# Fitting a nanobody to a helical face of an efflux protein

Helices present a binder with a mixed chemical problem: their greasy side chains invite burial, their charged ones need water or a polar partner, and most of their backbone is already hydrogen-bonded. The site studied here, on an outer membrane efflux protein from Hymenobacter (possibly one domain of it), combined a helical surface with a short loop.

Target sequence: MKKIYVAALLLAGFMAPSAAQAGNGDESLKSRAAVLTRRMSETTKLDEGQYLKVKQLNLRMLGEVADIKARYNGTPALDEQLSQVQMRYEWDLAAILWPRQMAAYTQSKLNVTAFNGR

Starting nanobody: QVQLQESGGGLVQAGGSLRLSCAASGNIDGIYMMGWYRQAPGKERELVASIFNTGVTSYADSVKGRFTISRDNAKNTVYLQMNSLKPEDTAVYYCAALKWDDDDDDNYRNGHPKYWGQGTQVTVSS

In silico complex, binder last:
């Protein structure tokens, strides 16, 4: 329940604001990745090396989400494919962050889930 | 070095239950994320469930409500309780872990954990 909504919200959290930039494909993804990374840095206090790695990971994740939506939108497989992206993302993120930073990330994830589930 | 040993696999009828165990041993200080992957015949290995050392869990959409991951920190063991099993759950199930150490570049994977068990077969007959 809590984990379900965090996965969906994390992957979907940039849809509305970035829609205005859809005409610039690659640049829109770079801008969205930068915004997401800045917000994560405020929460987890990324150092410079972590920031670059997390930004590249976020760009990859946003591209994977866009691709999955293009392929599977309107199908029963969509939610499963998105959950796989989210879980892979979290494993890659865990390899970059210190344990306390990762704990801060997971706490932020729980707060978002509570908002959507209630 | 971390060793992961799975157990608890087997043959079960649809609707049945199994409980997988994964015991971690060796240099286990610094393990802070563990989980289960599975690989069905002809398919790529996929994530099933994960648990952080804080107790926070995540699940693939296909198993939500049916599977529960848990850990016993005293035994360094992670469990996967699998209820309401379906034939599509048939796969080799692998335990996986991430460990933090001073050489953090060795911990990075492109969606793959650094440490893996040998796998345990789960077969769900219809």
């Amino acid at each position: 329940m809590k984990k379900i909504y965090v996965a969906a919200l994390l992957l979907a959290g940039f849809m509305a604001p970035s829609a205005a930039q859809a005409g610039n494909g690659d640049e829109s993804l770079k801008s969205r990745a930068a915004v997401l990374t800045r917000r994560m840095s405020e929460t987890t206090k990324l150092d410079e090396g972590q920031y670059l790695k997390v930004k590249q990971l976020n760009l990859r994740m946003l591209g994977e989400v866009a691709d999955i939506k293009a392929r599977y939108n309107g199908t029963p497989a969509l939610d499963e494919q998105l959950s796989q992206v989210q879980m892979r993302y979290e494993w890659d993120l865990a390899a970059i962050l210190w344990p306390r930073q990762m704990a801060a990330y997971t706490q932020s994830k729980l707060n978002v889930t509570a908002f959507n589930g209630r | 070095q971390v060793q992961l040993q799975e157990s608890g696999g087997g043959l079960v009828q649809a609707g049945g239950s199994l409980r997988l165990s994964c015991a971690a041993s060796g240099n286990i200080d610094g393990i802070y994320m563990m989980g289960w992957y599975r690989q069905a015949p002809g398919k790529e290995r996929e994530l099933v469930a994960s648990i952080f050392n804080t107790g926070v869990t995540s699940y693939a959409d296909s198993v939500k409500g049916r599977f529960t991951i848990s850990r016993d920190n005293a035994k360094n063991t992670v469990y996967l309780q699998m209820n309401s099993l379906k034939p599509e759950d048939t796969a080799v199930y692998y335990c996986a872990a991430l460990k933090w150490d001073d050489d953090d570049d060795d911990n990075y994977r492109n969606g793959h954990p650094k440490y893996w068990g040998q796998g345990t077969q789960v077969t769900v007959s219809s």

Numbering ran sequentially along each chain, without an antibody scheme. All structures and outcomes were computed, so each verdict is a prediction rather than an assay result. Every mutant was made from the best design so far, called the parent, and compared with it.

## The face around the target's Trp91

With the parent as the baseline, Phe52→Tyr and Tyr59→Asn were predicted to lower affinity. In CDR2, Phe52 had rested on the target's Met102 and Thr106, while Tyr59 only grazed its Met87. An added hydroxyl may have suited that partly greasy patch poorly, but the mutant could not be placed reliably, leaving its contacts unknown.

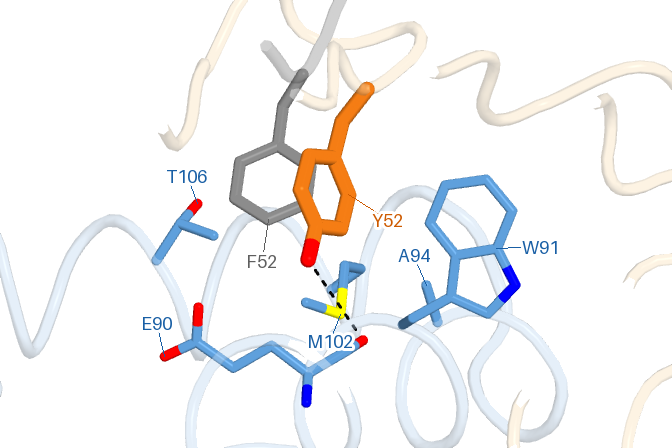
Phe52→Tyr near the target's Met102 and Thr106, with the old side chain gray, the new one orange and target residues blue. These views use one predicted model apiece and draw its polar contacts as dashes; the text goes by what most predictions agree on, which may be fewer bonds.

With Thr54→Arg and Leu98→Pro in place, the target was predicted to be engaged worse than by the parent. Thr54 had brushed the target's Ala103 and Thr106, and Leu98 of CDR3 had lain against its Trp91 and Ala94. No dependable pose emerged. Proline shortens the side chain and restricts the backbone, so it plausibly disturbed that packing.

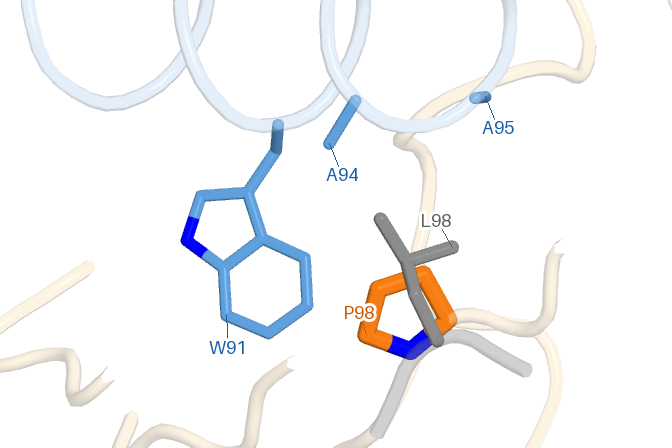
Leu98→Pro, laid onto the parent's pose, with the target's Trp91, Ala94 and Ala95.

Applied to this binder, Tyr32→Leu and Met33→Phe were predicted to be detrimental to binding. In CDR1, Tyr32 had hydrogen-bonded to the backbone of the target's Ala94 and leaned on its Ala94, Pro99 and Met102, while Met33 met its Trp91. A leucine side chain cannot hydrogen-bond, and a rigid ring may have crowded the tryptophan, though the mutant's position was uncertain.

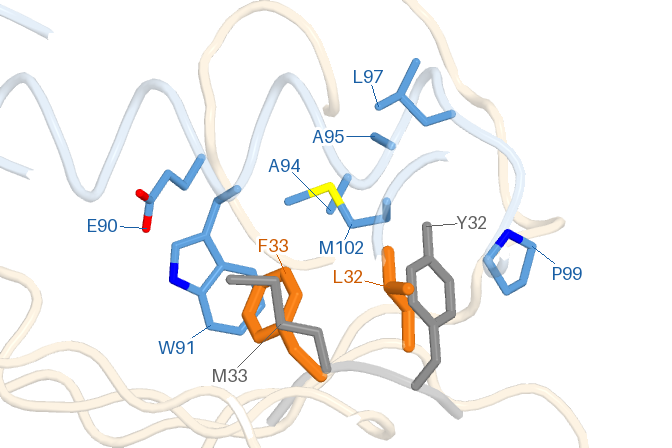
Tyr32→Leu and Met33→Phe, laid onto the parent's pose, with the target's Trp91, Ala94, Pro99 and Met102.

As for Ala96→Gly and Leu98→Phe, the binder ended up with weaker predicted binding. Both CDR3 residues had faced the target's Trp91, Ala96 only lightly. Glycine could have loosened the loop, or phenylalanine overfilled leucine's space; without a credible pose, neither explanation could be preferred.

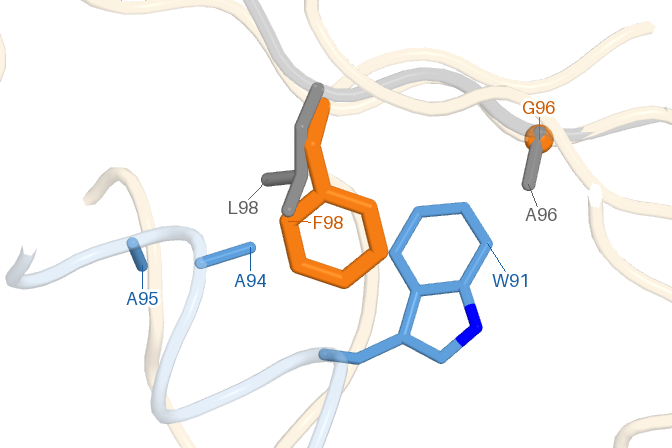
Ala96→Gly and Leu98→Phe, laid onto the parent's pose, with the target's Trp91, Ala94 and Ala95.

## CDR3 and the target's Asp92

Relative to the parent, Asp29→Phe and Asn110→Gly lowered predicted affinity. Asp29 in CDR1 had made no lasting contact, and Asn110 in CDR3 had just reached the target's Asp92. The mutant found no settled position, and such faint contacts did not explain the result.

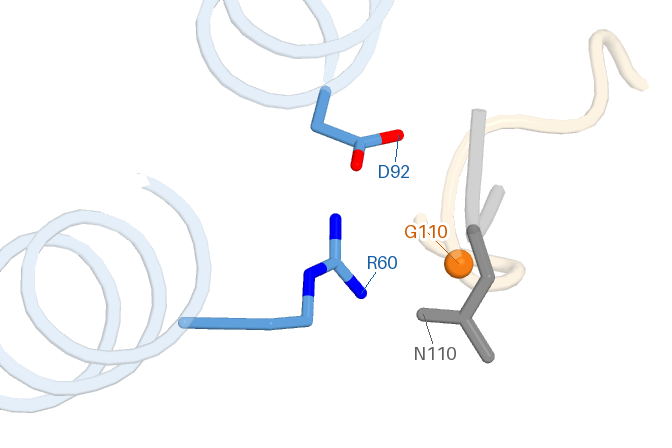
Asn110→Gly with the target's Arg60 and Asp92.

With Trp100→Thr and Asn107→Tyr in place, the target was predicted to be engaged far better than by the parent. Trp100 had covered the target's Leu97, Trp98 and Pro99; threonine touched only Pro99. Asn107 had lacked a steady partner, whereas tyrosine lay against the target's Lys53 and Ile96 and hydrogen-bonded to its Gln56.

Nearby, the binder's Arg109 and Asn110 gained backbone hydrogen bonds to the target's Asp92, and Asn110 also bonded to its Arg88. This suggested that CDR3 had seated better as a whole, although neither replacement could be credited alone. Both were carried forward into the new parent.

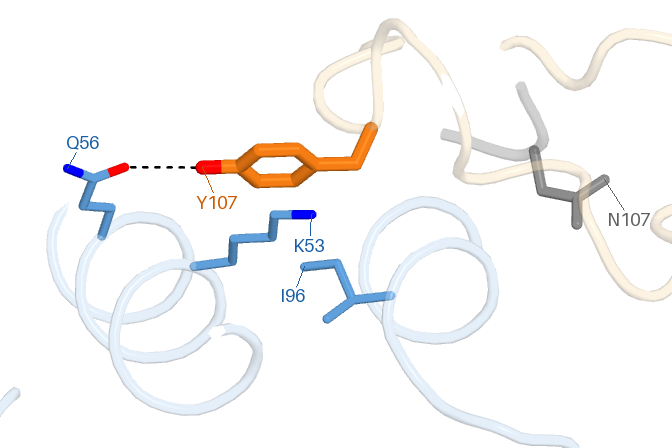
Asn107→Tyr, with the old binder laid onto the new pose, beside the target's Lys53, Gln56 and Ile96.

Applied to this parent, Thr54→Ile and Gly111→Pro were predicted to be highly detrimental to binding. Thr54 had touched the target's Ala103, and the backbone of Gly111 had hydrogen-bonded to its Asp92. Proline has no amide hydrogen to offer a carboxylate, a likely cost, though no trustworthy pose was available to show it.

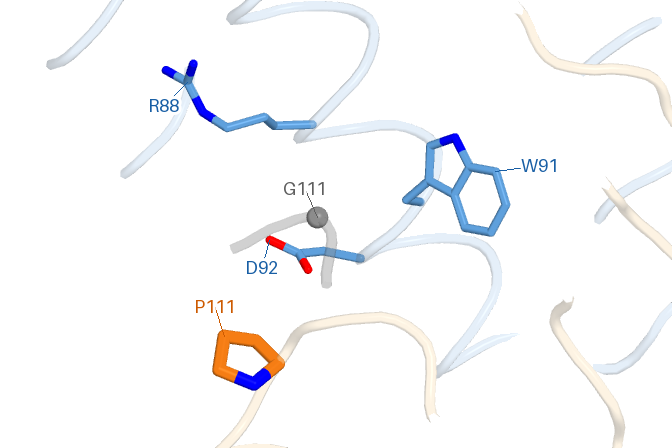
Gly111→Pro, laid onto the parent's pose, with the target's Arg88, Trp91 and Asp92.

## The center and margins of the site

As for Met34→Trp and Ser58→Val, the binder ended up binding much worse in the prediction. Met34 had skimmed the target's Trp91, and Ser58 its Met87 and Glu90. The mutant's placement was unresolved. Position 34 usually points into a nanobody's core, where tryptophan may not have fitted, and valine offered the nearby glutamate no hydroxyl.

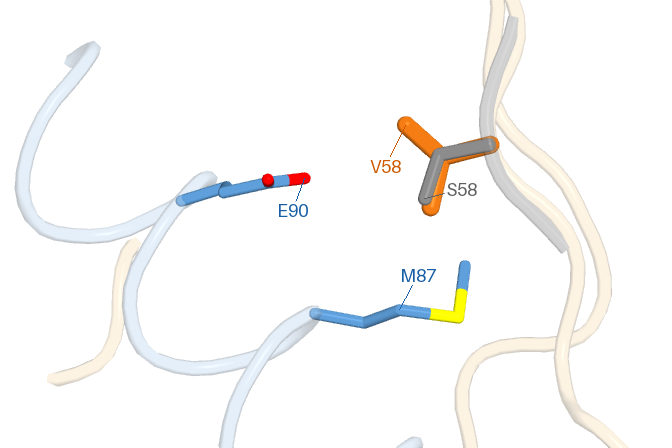
Ser58→Val, laid onto the parent's pose, with the target's Met87 and Glu90.

Against the parent's baseline, Thr100→Met and Asp103→Trp sharply lowered predicted affinity. Thr100 had rested on the target's Pro99, while Asp103 had no persistent partner. Two larger hydrophobic side chains might have reshaped CDR3, but no reliable pose resulted and the old contacts explained little.

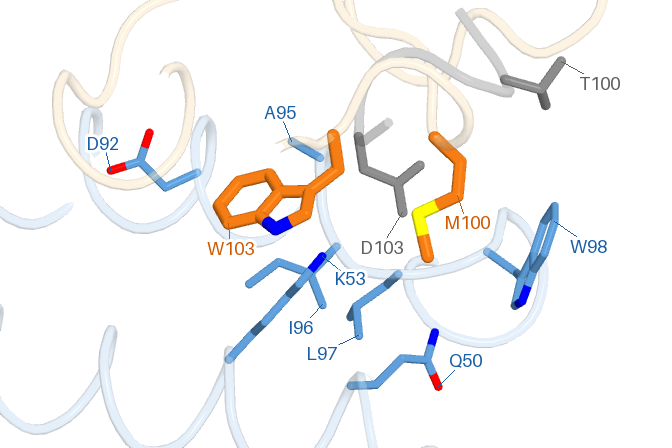
Thr100→Met and Asp103→Trp with the target's Lys53, Ala95, Ile96, Leu97 and Trp98.

With Ile28→Thr and Met33→Leu in place, the target was predicted to be engaged better than by the parent. Position 28 made no steady contact before or after. Leu33 packed against the target's Trp91 as methionine had, and the binder's Leu98 additionally reached the target's Ala95. The less flexible leucine may have fitted the indole more snugly, though an indirect effect of Thr28 remained possible. Both replacements were kept.

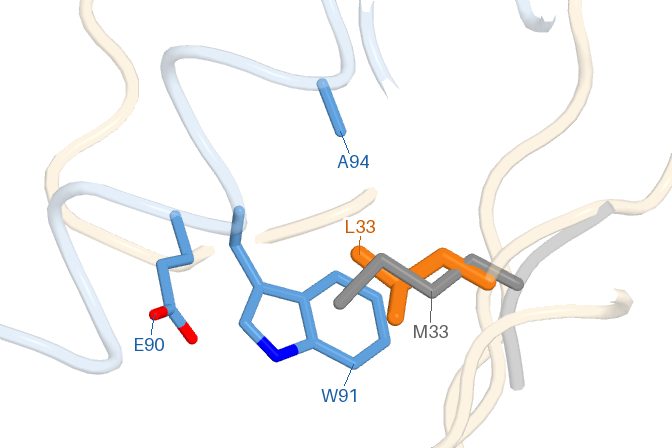
Met33→Leu with the target's Glu90, Trp91 and Ala94.

## Binder positions 108 and 33

Applied to this binder, Thr54→Leu and Tyr108→Phe were predicted to be strongly detrimental to binding. Thr54 had only brushed the target. Tyr108 of CDR3 had lain along the target's Leu57 and Arg60 and hydrogen-bonded to its Glu64. Phenylalanine lacks the hydroxyl for such a bond, but with a second replacement and no firm pose, that remained one possible cause.

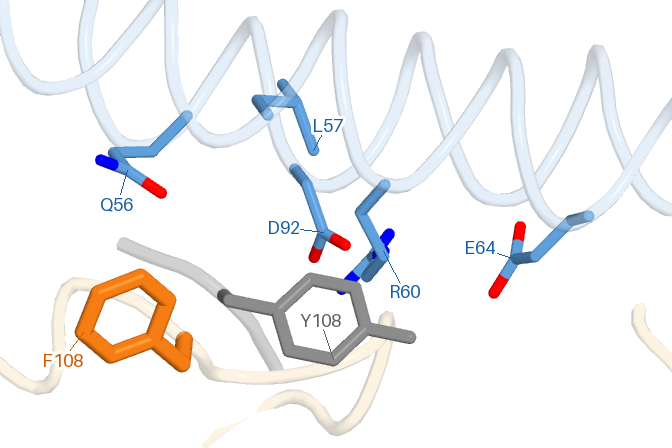
Tyr108→Phe with the target's Leu57, Arg60 and Glu64.

As for Leu33→Phe and Tyr108→Pro, the binder ended up with far weaker predicted binding. Proline removed both the ring and the hydroxyl that had met the target's Leu57, Arg60 and Glu64, while phenylalanine again put extra bulk at the position facing its Trp91. Either could have caused the loss of a well-defined pose.

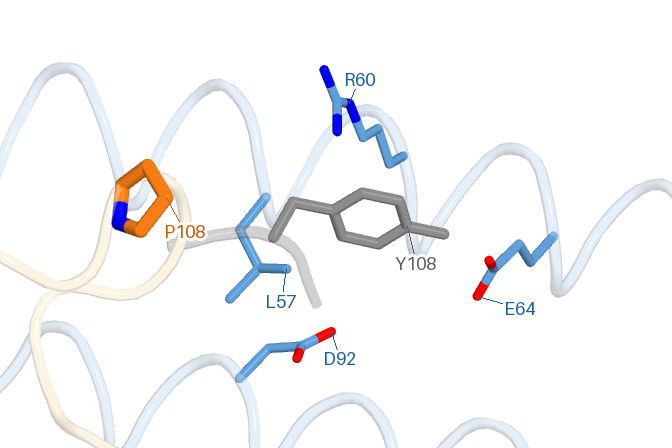
Tyr108→Pro, laid onto the parent's pose, with the target's Leu57, Arg60 and Glu64.

With the parent as the baseline, Tyr32→Arg and Leu33→Trp were predicted to lower affinity greatly. In this parent, Tyr32 had bonded to the backbone of both Ala94 and Leu97 of the target, and Leu33 had met its Trp91. The mutant could not be positioned with confidence. Every aromatic tried at 33 had now accompanied a loss, suggesting limited room, although none was tested alone.

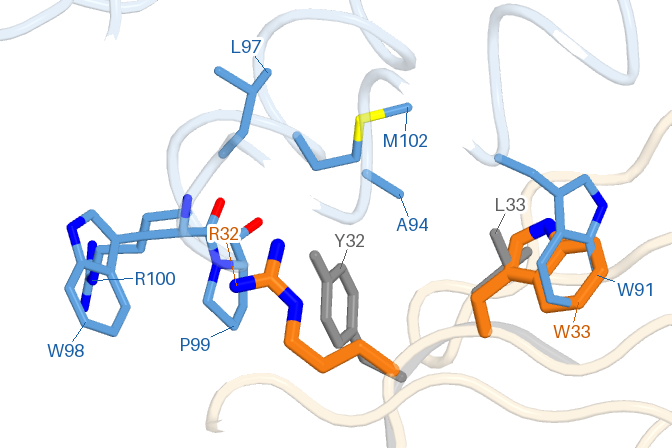
Tyr32→Arg and Leu33→Trp, laid onto the parent's pose, with the target's Trp91, Ala94, Leu97 and Pro99.

## The target's surface from Ala94 to Gln107

With Thr54→Gly and Asp104→Tyr in place, the target was predicted to be engaged far worse than by the parent. Gly54 lost threonine's light touch on the target's Ala103 and Thr106. Unlike the aspartate, which had no steady contact, Tyr104 packed against the target's Lys53, Ala95 and Ile96. Elsewhere, the binder's Asp61 stopped packing on the target's Glu80. These contacts did not explain so large a drop, a reminder that new packing need not mean a better design.

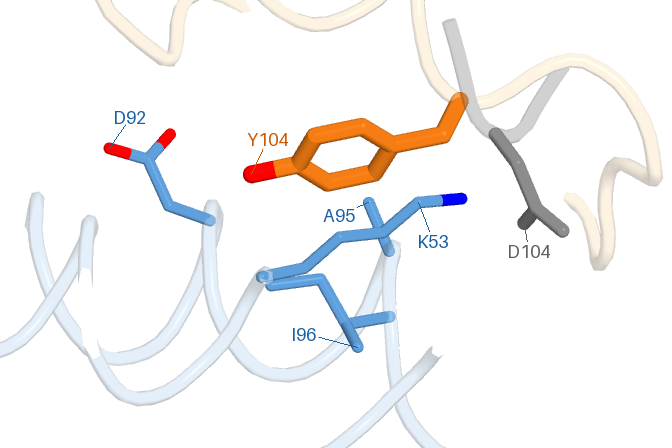
Asp104→Tyr with the target's Lys53, Ala95 and Ile96.

Applied to this parent, Tyr32→Ser and Ser58→Trp were predicted to be detrimental to binding. Ser32 still touched the target's Pro99 and Met102 but lost both bonds to its backbone, perhaps for lack of reach. Trp58 gave up serine's hydrogen bond to the target's Glu90, bonding instead to its Ser83 and packing on its Gln84 and Met87. The binder shifted, and its framework Leu47 lost contacts with the target's Gln84 and Arg88. New contacts from binder residues 33, 53 and 56 apparently did not compensate.

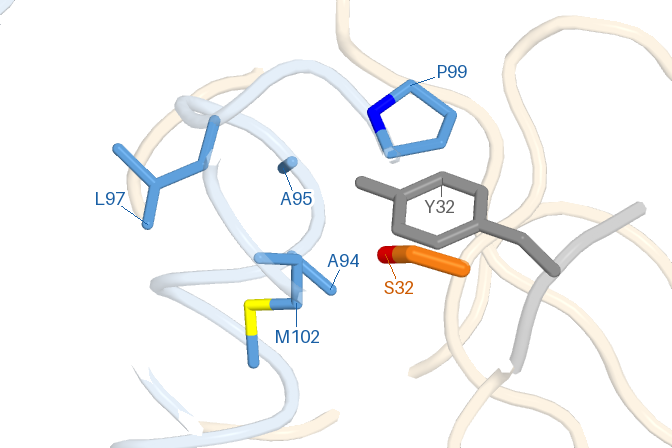
Tyr32→Ser with the target's Ala94, Leu97, Pro99 and Met102.

As for Tyr32→Asn and Thr54→Asp, the binder ended up binding better in the prediction. Asn32 preserved tyrosine's bonds to the backbone of the target's Ala94 and Leu97, along with its packing, so those contacts needed no ring. Asp54 turned a glancing contact into hydrogen bonds with the target's Thr106 and Gln107, both able to donate to a carboxylate. Those bonds were a plausible source of the gain, though not an isolated one.

The binder's Leu33 also reached the target's Ala94, and its Val56 the target's Leu110. Binder Thr100 exchanged packing on Pro99 for a bond to the target's Leu97 backbone, while Asn110 lost its bond to the target's Arg88. Both replacements were carried forward.

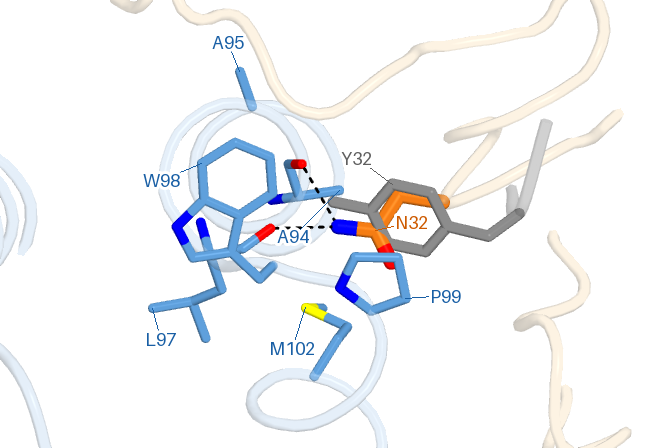
Tyr32→Asn with the target's Ala94, Leu97, Pro99 and Met102.

## CDR3 along the target's Leu97–Trp98 loop

Relative to the parent, Thr100→Asp and Asp102→Ala lowered predicted affinity steeply. Thr100 had bonded to the backbone of the target's Leu97 and packed on its Leu97 and Trp98; Asp102 had also touched that tryptophan. No convincing pose emerged. A charge at 100 may have been costly against this greasy loop, and alanine may have fallen short of Trp98.

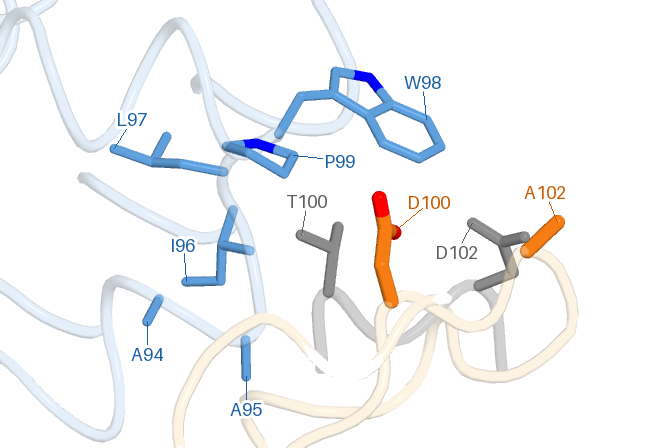
Thr100→Asp and Asp102→Ala with the target's Leu97, Trp98 and Pro99.

With Thr100→Phe and Tyr107→Asn in place, the target was predicted to be engaged about as well as by the parent. Phe100 spread across the target's Leu97, Trp98 and Pro99 but lacked threonine's hydrogen bond. Asn107 kept contact with the target's Ile96 but not its Lys53, and the binder's Asp101 lost a backbone bond to the target's Ala95. Added packing may have offset these losses, so Tyr107 did not appear indispensable. The parent was retained.

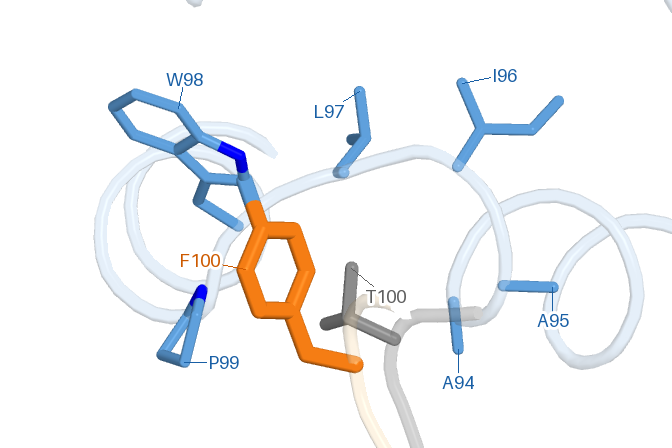
Thr100→Phe with the target's Leu97, Trp98 and Pro99.

## What the target asked of a binder

The best design overall carried Ile28→Thr, Tyr32→Asn, Met33→Leu, Thr54→Asp, Trp100→Thr and Asn107→Tyr. It was predicted to bind far better than the starting nanobody, with a confidently modelled interface.

Final sequence: QVQLQESGGGLVQAGGSLRLSCAASGNTDGINLMGWYRQAPGKERELVASIFNDGVTSYADSVKGRFTISRDNAKNTVYLQMNSLKPEDTAVYYCAALKTDDDDDDYYRNGHPKYWGQGTQVTVSS

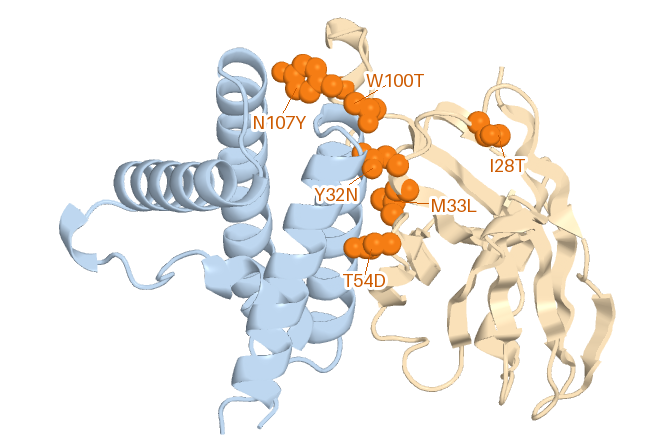
The whole final complex, with the target pale blue, the binder pale orange and side chains that differ from the start as orange spheres.

The predictions favored a hydrophobic cradle for the target's Trp91, built from binder Leu33, Tyr37, Leu47, Ala96, Leu98 and Pro113, with leucine rather than an aromatic at 33 and 98. Beside it, binder Phe52 and Val56 covered the target's Met102, Thr106 and Leu110.

Around that center, they favored well-placed polar groups: Asn32 to reach the target's backbone, Asp54 for its Thr106 and Gln107, and a small Ser58 for its Glu90 and Lys109. In CDR3, the backbone of Asn110 and Gly111 held the target's Asp92, Asp104 paired with its Lys53, and Tyr108 lay along its Gln56, Leu57 and Arg60. Thr100 with Tyr107 served about as well as Phe100 with Asn107.

Because replacements always came in pairs, each warning was provisional. The predictions disfavored mutants with proline at binder positions 98, 108 or 111, large rings at 33, 34 or 58, aromatics replacing the aspartates at 103 or 104, a negative charge at 100, or a nonpolar or basic residue at 54.